The target is an AraC family transcriptional regulator from Bacillus.

Target sequence: MIYIKPSEWVLAGKTPSKYITYLDHETLYLEKPSLCLYSLKEKTIGHGTTFIILDGSSYCNKRIRLSGALKTEMVQKHACLWIRSENKTSDLFGFDSNYPNSGFGTTSWKDYHITLDIPHNCQTLGLGVELNGSGKVWLNDIKLEIVDNTVPLTYYVIKNV

Starting binder sequence: MYEYEDYEGAEEVTPDDITESERAVVNFAYNRYIENDNEPYSVIYGDYMFTIDPNGEIWRRRLQ

A model of the two together, with the target as the first chain:
């Protein structure tokens, strides 16, 4: 279970200054405030993400599932839940979001899952939500679980360098 | 089309110039820079914005 502590979430991206992240006490999911990431302008060319970094060493050789609920408003390109594993040498690629099944436009809360196998040499995990272009996305109900092999991989893109 | 972040007033830094916690987030940004064909990538952490520029150099700017 991952609790949203706003001070732990960083803002990053290709153009992070075009975006704001904050804990929204007026948009609730399961009676809890939501992490919001939004563009400052309605017509934004850019990319922003908000995420946390966790120690990944206890997840080596484990299958893990990231779960989160997303709500969107006026998303012009896409909004995605994402998770990546990294090692010291940077020869591991992060797993991308579930891009083909990403948030677009204006939607109510929808649950997303990413299930991936973590390599033997993982050092850190990053997880969060990204926003391409303009719009608003809210994230809530974040869970990260070690699962056994009866839980299938989500088959979302594994990016290569 | 991608827009690059303006880093006017930034100073170039090395990993030895920043804290351990800052290095963790900067390393994440650097890996995204590598993964995305050396497109600049930035992270806002603490009072600073850190940017990997097109040449792979790390820049730090205090946010006001």
């Amino acid at each position: 279970m991952i609790y949203i502590k706003p001070s732990e979430w960083v803002l990053a991206g290709k153009t992070p200054s075009k975006y704001i992240t904050y804990l929204d006490h007026e948009t609730l999911y399961l009676e809890k405030p939501s992490l919001c990431l939004y563009s400052l302008k309605e017509k934004t060319i850019g990319h922003g993400t908000t995420f946390i970094i966790l120690d990944g060493s206890s997840y080596c050789n484990k299958r893990i599932r990231l779960s989160g609920a997303l709500k969107t408003e006026m998303v012009q390109k896409h909004a995605c839940l994402w998770i990546r594993s990294e090692n010291k040498t940077s020869d591991l690629f992060g797993f991308d979001s579930n891009y083909p099944n990403s948030g677009f436009g204006t939607t109510s809360w929808k649950d997303y899952h990413i299930t991936l196998d973590i390599p033997h040499n993982c050092q850190t995990l990053g997880l969060g939500v990204e926003l391409n272009g303009s719009g608003k996305v809210w994230l809530n109900d974040i869970k990260l679980e070690i699962v056994d092999n009866t839980v299938p991989l989500t088959y979302y893109v594994i990016k290569n360098v | 089309m991608y827009e690059y972040e303006d880093y006017e007033g930034a100073e170039e830094v090395t990993p030895d110039d920043i804290t351990e916690s800052e290095r963790a987030v900067v390393n994440f940004a650097y890996n995204r820079y590598i993964e995305n064909d050396n497109e600049p990538y930035s992270v806002i952490y603490g009072d600073y914005m850190f940017t990997i520029d097109p040449n792979g150099e790390i820049w730090r700017r205090r946010l006001q």

All structures and binding effects described here are computer predictions, not measurements.

## Mutant 1: E3D

Problem: Binder residue E3, in a loop, forms a salt bridge with target K18. Can the shorter aspartate stand in for it?

Solution: Predicted binding is reduced. D3 has no stable contact with the target, probably because its carboxylate falls short of the lysine. The starting binder remains the working design.

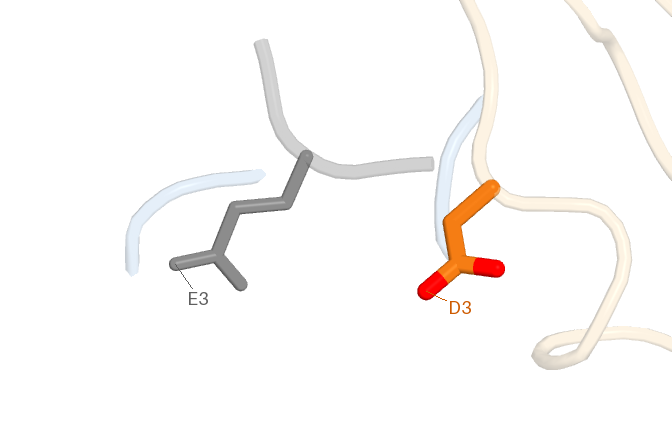
E3D, with the old binder overlaid on the new pose and no target residue near enough to draw; close-ups show old side chains in gray, new ones in orange and target residues in blue. Only one of the repeated predictions is pictured each time, with dashes for its possible hydrogen bonds; some don't hold up in repeat predictions, and the text doesn't count them.

## Mutant 2: E5Y/A24F/V25K

Problem: The binder's loop residue E5 hydrogen-bonds to target S17. In its first helix, A24 grazes target I53 and V25 rests against it. What does E5Y/A24F/V25K do?

Solution: The modelled interaction gets weaker, and the binder cannot be placed reliably. A lost hydrogen bond, crowding or a charge beside hydrophobic I53 could each contribute, but their effects cannot be separated.

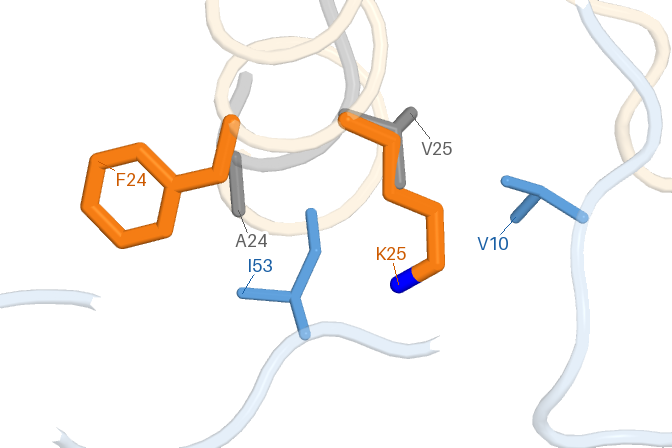
V25K and A24F with target V10 and I53.

## Mutant 3: E35R

Problem: E35, in the binder's first helix, makes a salt bridge with target R84. What follows from reversing its charge?

Solution: Predicted binding is essentially unchanged. R35 hydrogen-bonds to the backbone of target S90, while binder R32 leaves the like-charged target R84 and meets W82 and F95. These shifts may offset the lost bridge. The working design keeps E35.

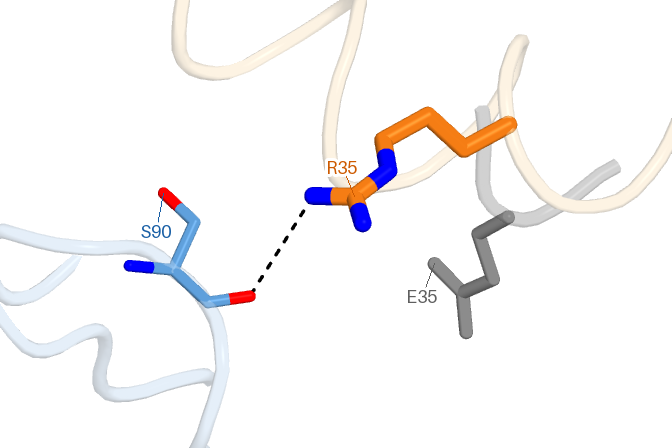
E35R with target S90, the old binder overlaid on the new pose.

## Mutant 4: Y2K

Problem: The binder's loop residue Y2 lies against target K14. How does lysine fare here?

Solution: Y2K is predicted to diminish binding. K2 finds no lasting partner, and binder E3 and I44 lose target K18 and P16, respectively. Repulsion from the target's lysines may displace the loop.

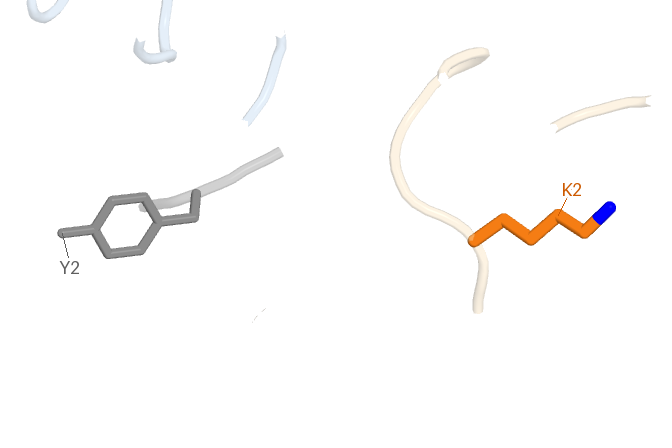
Y2K, with the old binder overlaid on the new pose and no target residue in range.

## Mutant 5: E3F

Problem: Can an aromatic ring replace binder E3 and its salt bridge to target K18?

Solution: With E3F, predicted binding is reduced. The uncharged ring cannot form the bridge and makes no steady contact in its place.

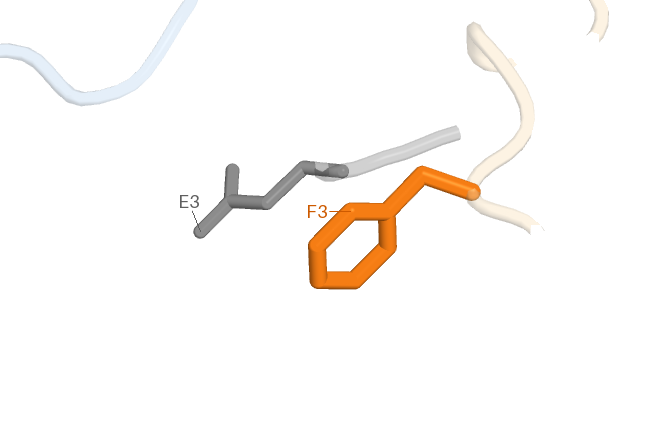
E3F, with the old binder overlaid on the new pose and no target residue nearby.

## Mutant 6: S42L

Problem: S42, in the binder's first strand, shares a backbone hydrogen bond with target G13 and touches P16. What does leucine do here?

Solution: The modelled interaction weakens, and no dependable pose emerges. Leucine has the same backbone groups, so the likely trouble is a side chain too bulky for the place where the strands pair.

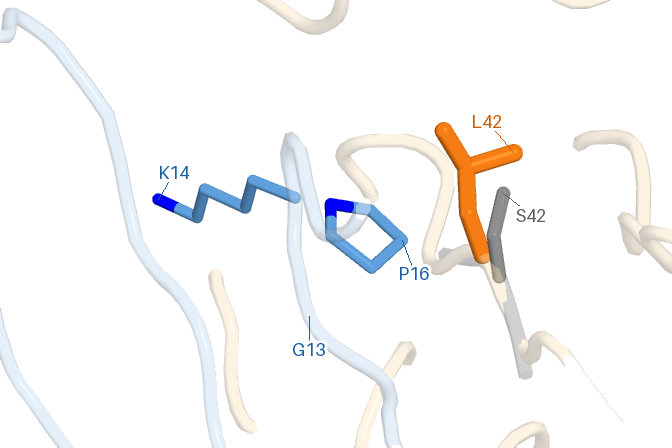
S42L with target G13, K14 and P16.

## Mutant 7: E3L

Problem: What if binder E3, the partner of target K18, becomes an aliphatic leucine?

Solution: Predicted binding is reduced. L3 makes no persistent contact, and binder I44 loses target P16. The results with aspartate, phenylalanine and leucine suggest that this position needs both negative charge and reach.

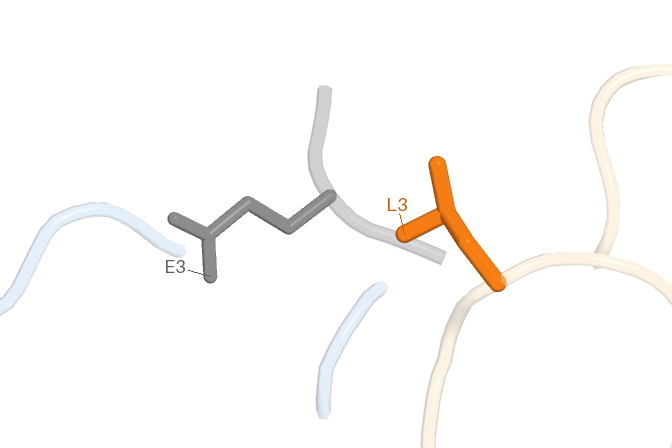
E3L, with the old binder overlaid on the new pose and no target residue close enough to show.

## Mutant 8: V25L

Problem: Binder V25 sits against target I53. What comes of lengthening it to leucine?

Solution: V25L is predicted to boost binding. L25 keeps I53 and also reaches target V10, although binder Y41 loses target H47. The longer side chain probably covers this hydrophobic patch more fully, and leucine also suits a helix better than valine. This becomes the working design.

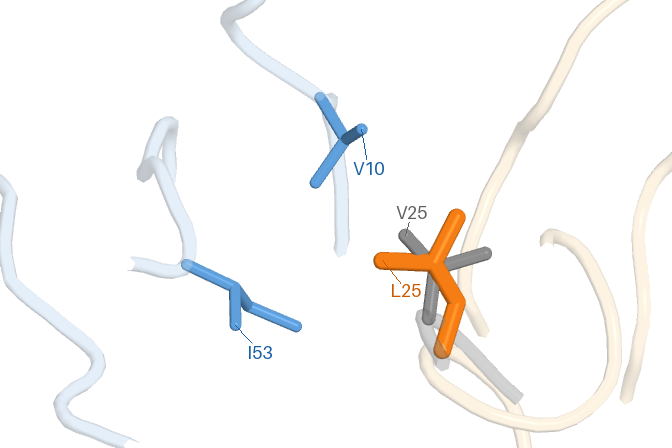
V25L with target V10 and I53.

## Mutant 9: F28Y

Problem: F28, in the binder's first helix, contacts target F51, I53, W82, E86 and G126. What does adding a hydroxyl do?

Solution: Predicted binding is improved. Y28 lies against target F51, W82 and R84, while binder Y4 gains target K14 and binder Y41 regains H47. Tyrosine may suit this mix of aromatic and charged neighbours, though no hydrogen bond from its hydroxyl appears to explain the gain. The working design is now V25L/F28Y.

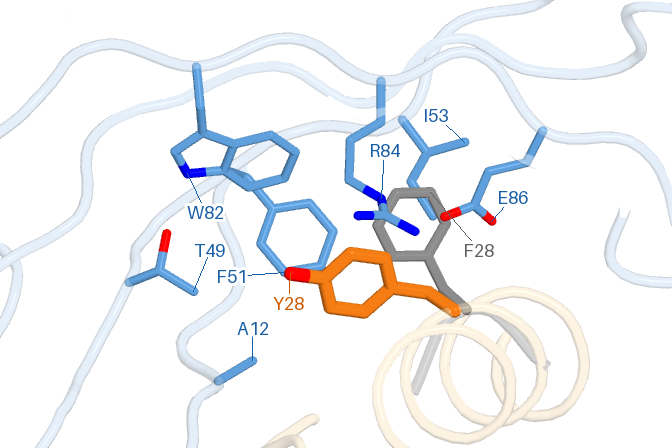
F28Y with target A12, T49, F51, I53, W82, R84 and E86.

## Mutant 10: N27R

Problem: N27, in the same binder helix, only brushes target E86 and N87. How does arginine fare beside them?

Solution: The modelled interaction gets much weaker. Yet R27 forms a salt bridge with target E86 and a hydrogen bond with S90, and binder R32 pairs with target E130. Binder Y4 loses target K14, but the contacts do not account for so large a drop.

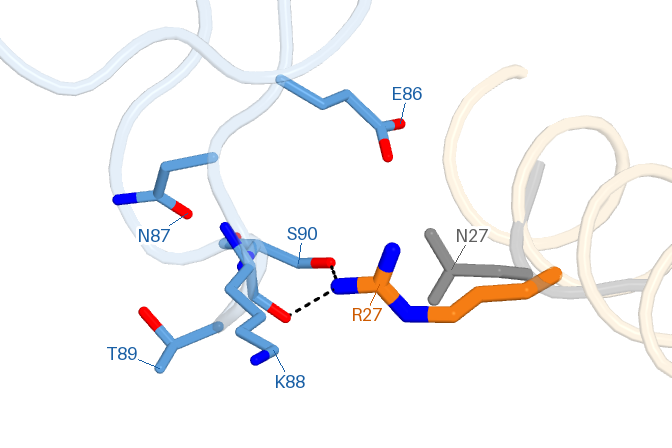
N27R with target E86, N87, K88, T89 and S90.

## Mutant 11: N36D

Problem: N36, also in the binder's first helix, makes marginal contact with target K14. Does a negative charge here matter?

Solution: Predicted binding stays about the same. D36 settles against K14 without a salt bridge, while binder Y4 loses that lysine, so one contact may simply replace another. The working design is still V25L/F28Y.

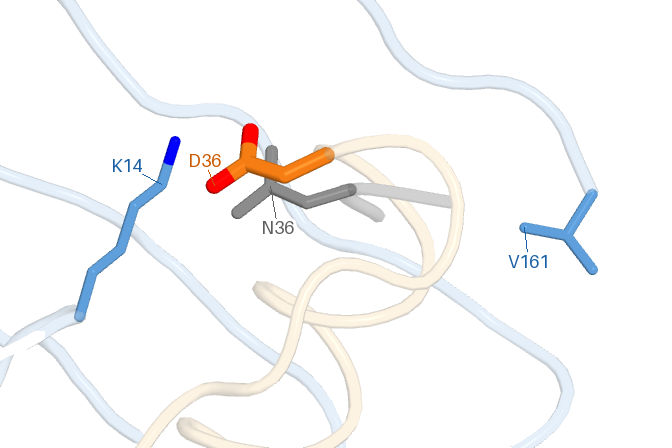
N36D with target K14 and V161.

## Mutant 12: A24L/N27R/N36D

Problem: Binder A24, N27 and N36 lightly touch target I53, E86 and N87, and K14, respectively. What happens with A24L/N27R/N36D?

Solution: Together they are predicted to boost binding. L24 nestles against target I53, R27 bridges to E86, and D36 only skims K14. Binder Y28 trades target W82 for I53, E86 and a hydrogen bond to T124, while binder Y2 and Y4 lose their packing with target K14.

Extra hydrophobic contact from L24 is a plausible contributor, but A24L is never tested alone, and the mutations may depend on one another. All three join the working design.

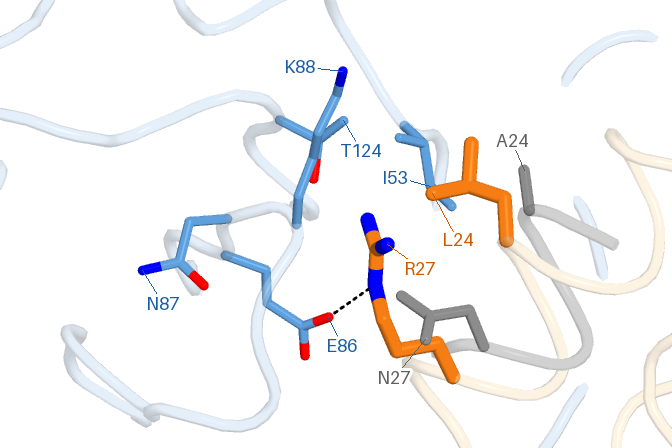
N27R and A24L with target I53, E86, N87, K88 and T124.

## Mutant 13: Y4K

Problem: The binder's loop residue Y4 now just grazes target K14 and T15. What is the effect of lysine here?

Solution: Predicted binding is sharply reduced. K4 holds no steady contact, binder E3 loses target I45, and binder E5 loses target T15 and its backbone hydrogen bond to K14. As at position 2, a positive charge near the target's lysines may unsettle the loop.

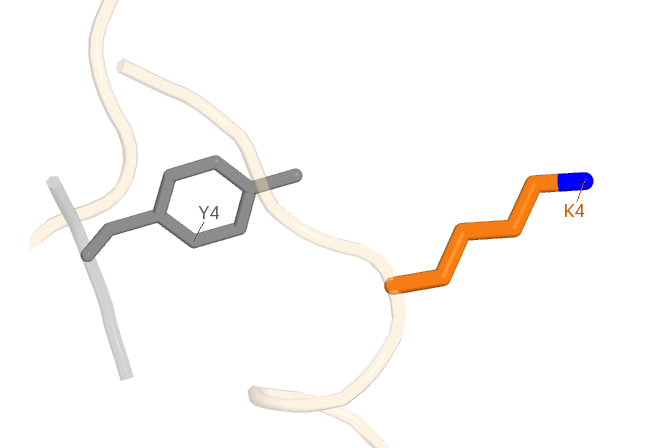
Y4K, with the old binder overlaid on the new pose and no target residue in range.

## Mutant 14: E3D

Problem: In the current working design, binder E3 touches target I45 as well as pairing with K18. How does aspartate do in this setting?

Solution: The modelled interaction becomes far weaker. D3 keeps neither contact, and binder E5 lets go of target K14, T15 and P16. Glutamate's length seems to help anchor the neighbouring loop as well.

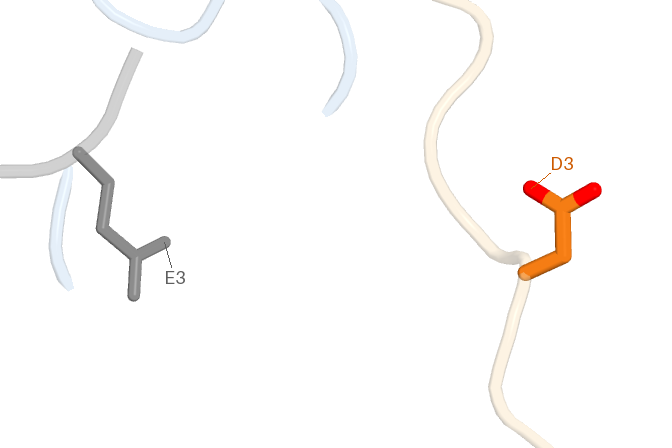
E3D, with the old binder overlaid on the new pose and no target residue near enough to draw.

## Mutant 15: E5Q/Y28L/I44V

Problem: Binder E5 runs along target K14 to S17, hydrogen-bonding at both ends. Binder Y28 contacts target F51, I53, R84 and E86 and hydrogen-bonds to T124 and G126. Binder I44 pairs its backbone with target L11 and touches P16. What does E5Q/Y28L/I44V do?

Solution: It is predicted to diminish binding greatly, leaving the binder's position uncertain. Losing the ring and hydroxyl of Y28 may be costly, but the loop also loses a charge and the strand a methylene group, so no single mutation can be blamed.

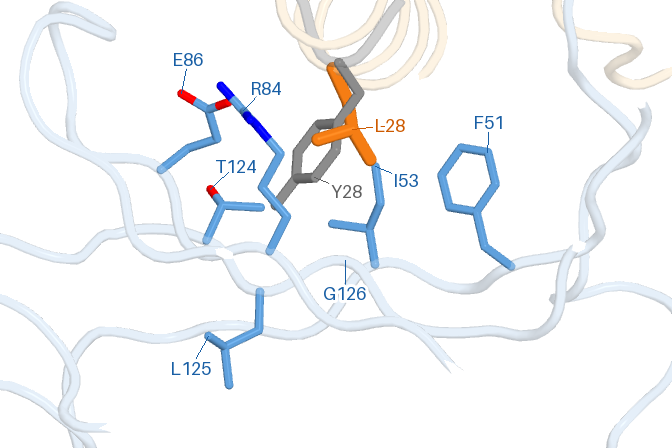
Y28L with target F51, I53, R84, E86, T124, L125 and G126.

## Mutant 16: R32K

Problem: R32, in the binder's first helix, forms a salt bridge with target E130 while lying near the like-charged R84. Is lysine equivalent?

Solution: Predicted binding is greatly reduced. K32 loses E130 but stays near R84, even as binder Y2 and Y4 regain target K14. Arginine's longer reach and broad guanidinium group probably secure the attraction that offsets this repulsion.

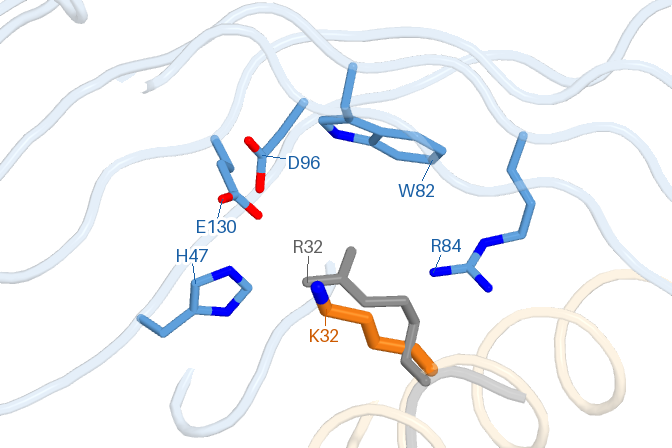
R32K with target H47, W82, R84, D96 and E130.

## Mutant 17: S21K

Problem: S21, in the binder's first helix, has no consistent contact with the target. Does a long, charged lysine make a difference?

Solution: The modelled interaction is much the same. K21 finds no partner either, suggesting that the position lies outside the interface. The working design keeps S21.

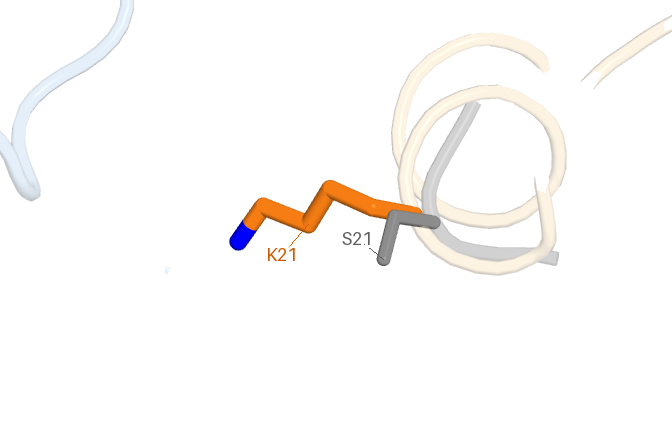
S21K, with no target residue close enough to show.

## What this target wants

The best design overall is mutant 12, which carries A24L/V25L/N27R/F28Y/N36D. Its interface is modelled with confidence, and its predicted binding is greatly improved over the start.

Final binder sequence: MYEYEDYEGAEEVTPDDITESERLLVRYAYNRYIEDDNEPYSVIYGDYMFTIDPNGEIWRRRLQ

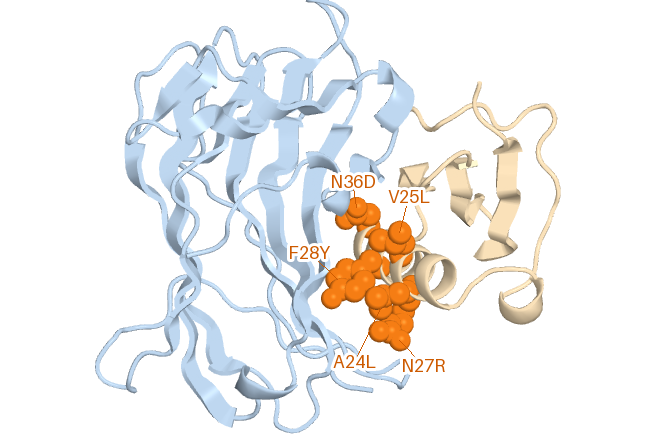
The final complex, with the target in pale blue, the binder in pale orange and side chains that differ from the start as orange spheres.

In the binder's first helix, the predictions favor leucine at 25, against target V10 and F51, and tyrosine at 28, where it combines ring packing with hydrogen bonds to target T124 and G126. They also favor arginine at 32 to reach target E130. Binder L24, against target I53, and R27, paired with target E86, are supported only as a set with D36, since N27R alone greatly weakens predicted binding. Binder positions 21, 35 and 36 tolerate the changes tried.

The binder's strand from Y41 to I44 pairs with target L11 and G13 through its backbone, and the small serine is preferred to leucine at 42. In the N-terminal loop, the predictions favor glutamate at 3 for target K18, with binder E5 lying along target K14 to S17.

The changes to avoid are lysine at binder positions 2 and 4, bulk at 42, loss of charge at 3, and shorter side chains at 3 or 32, even when the charge is preserved.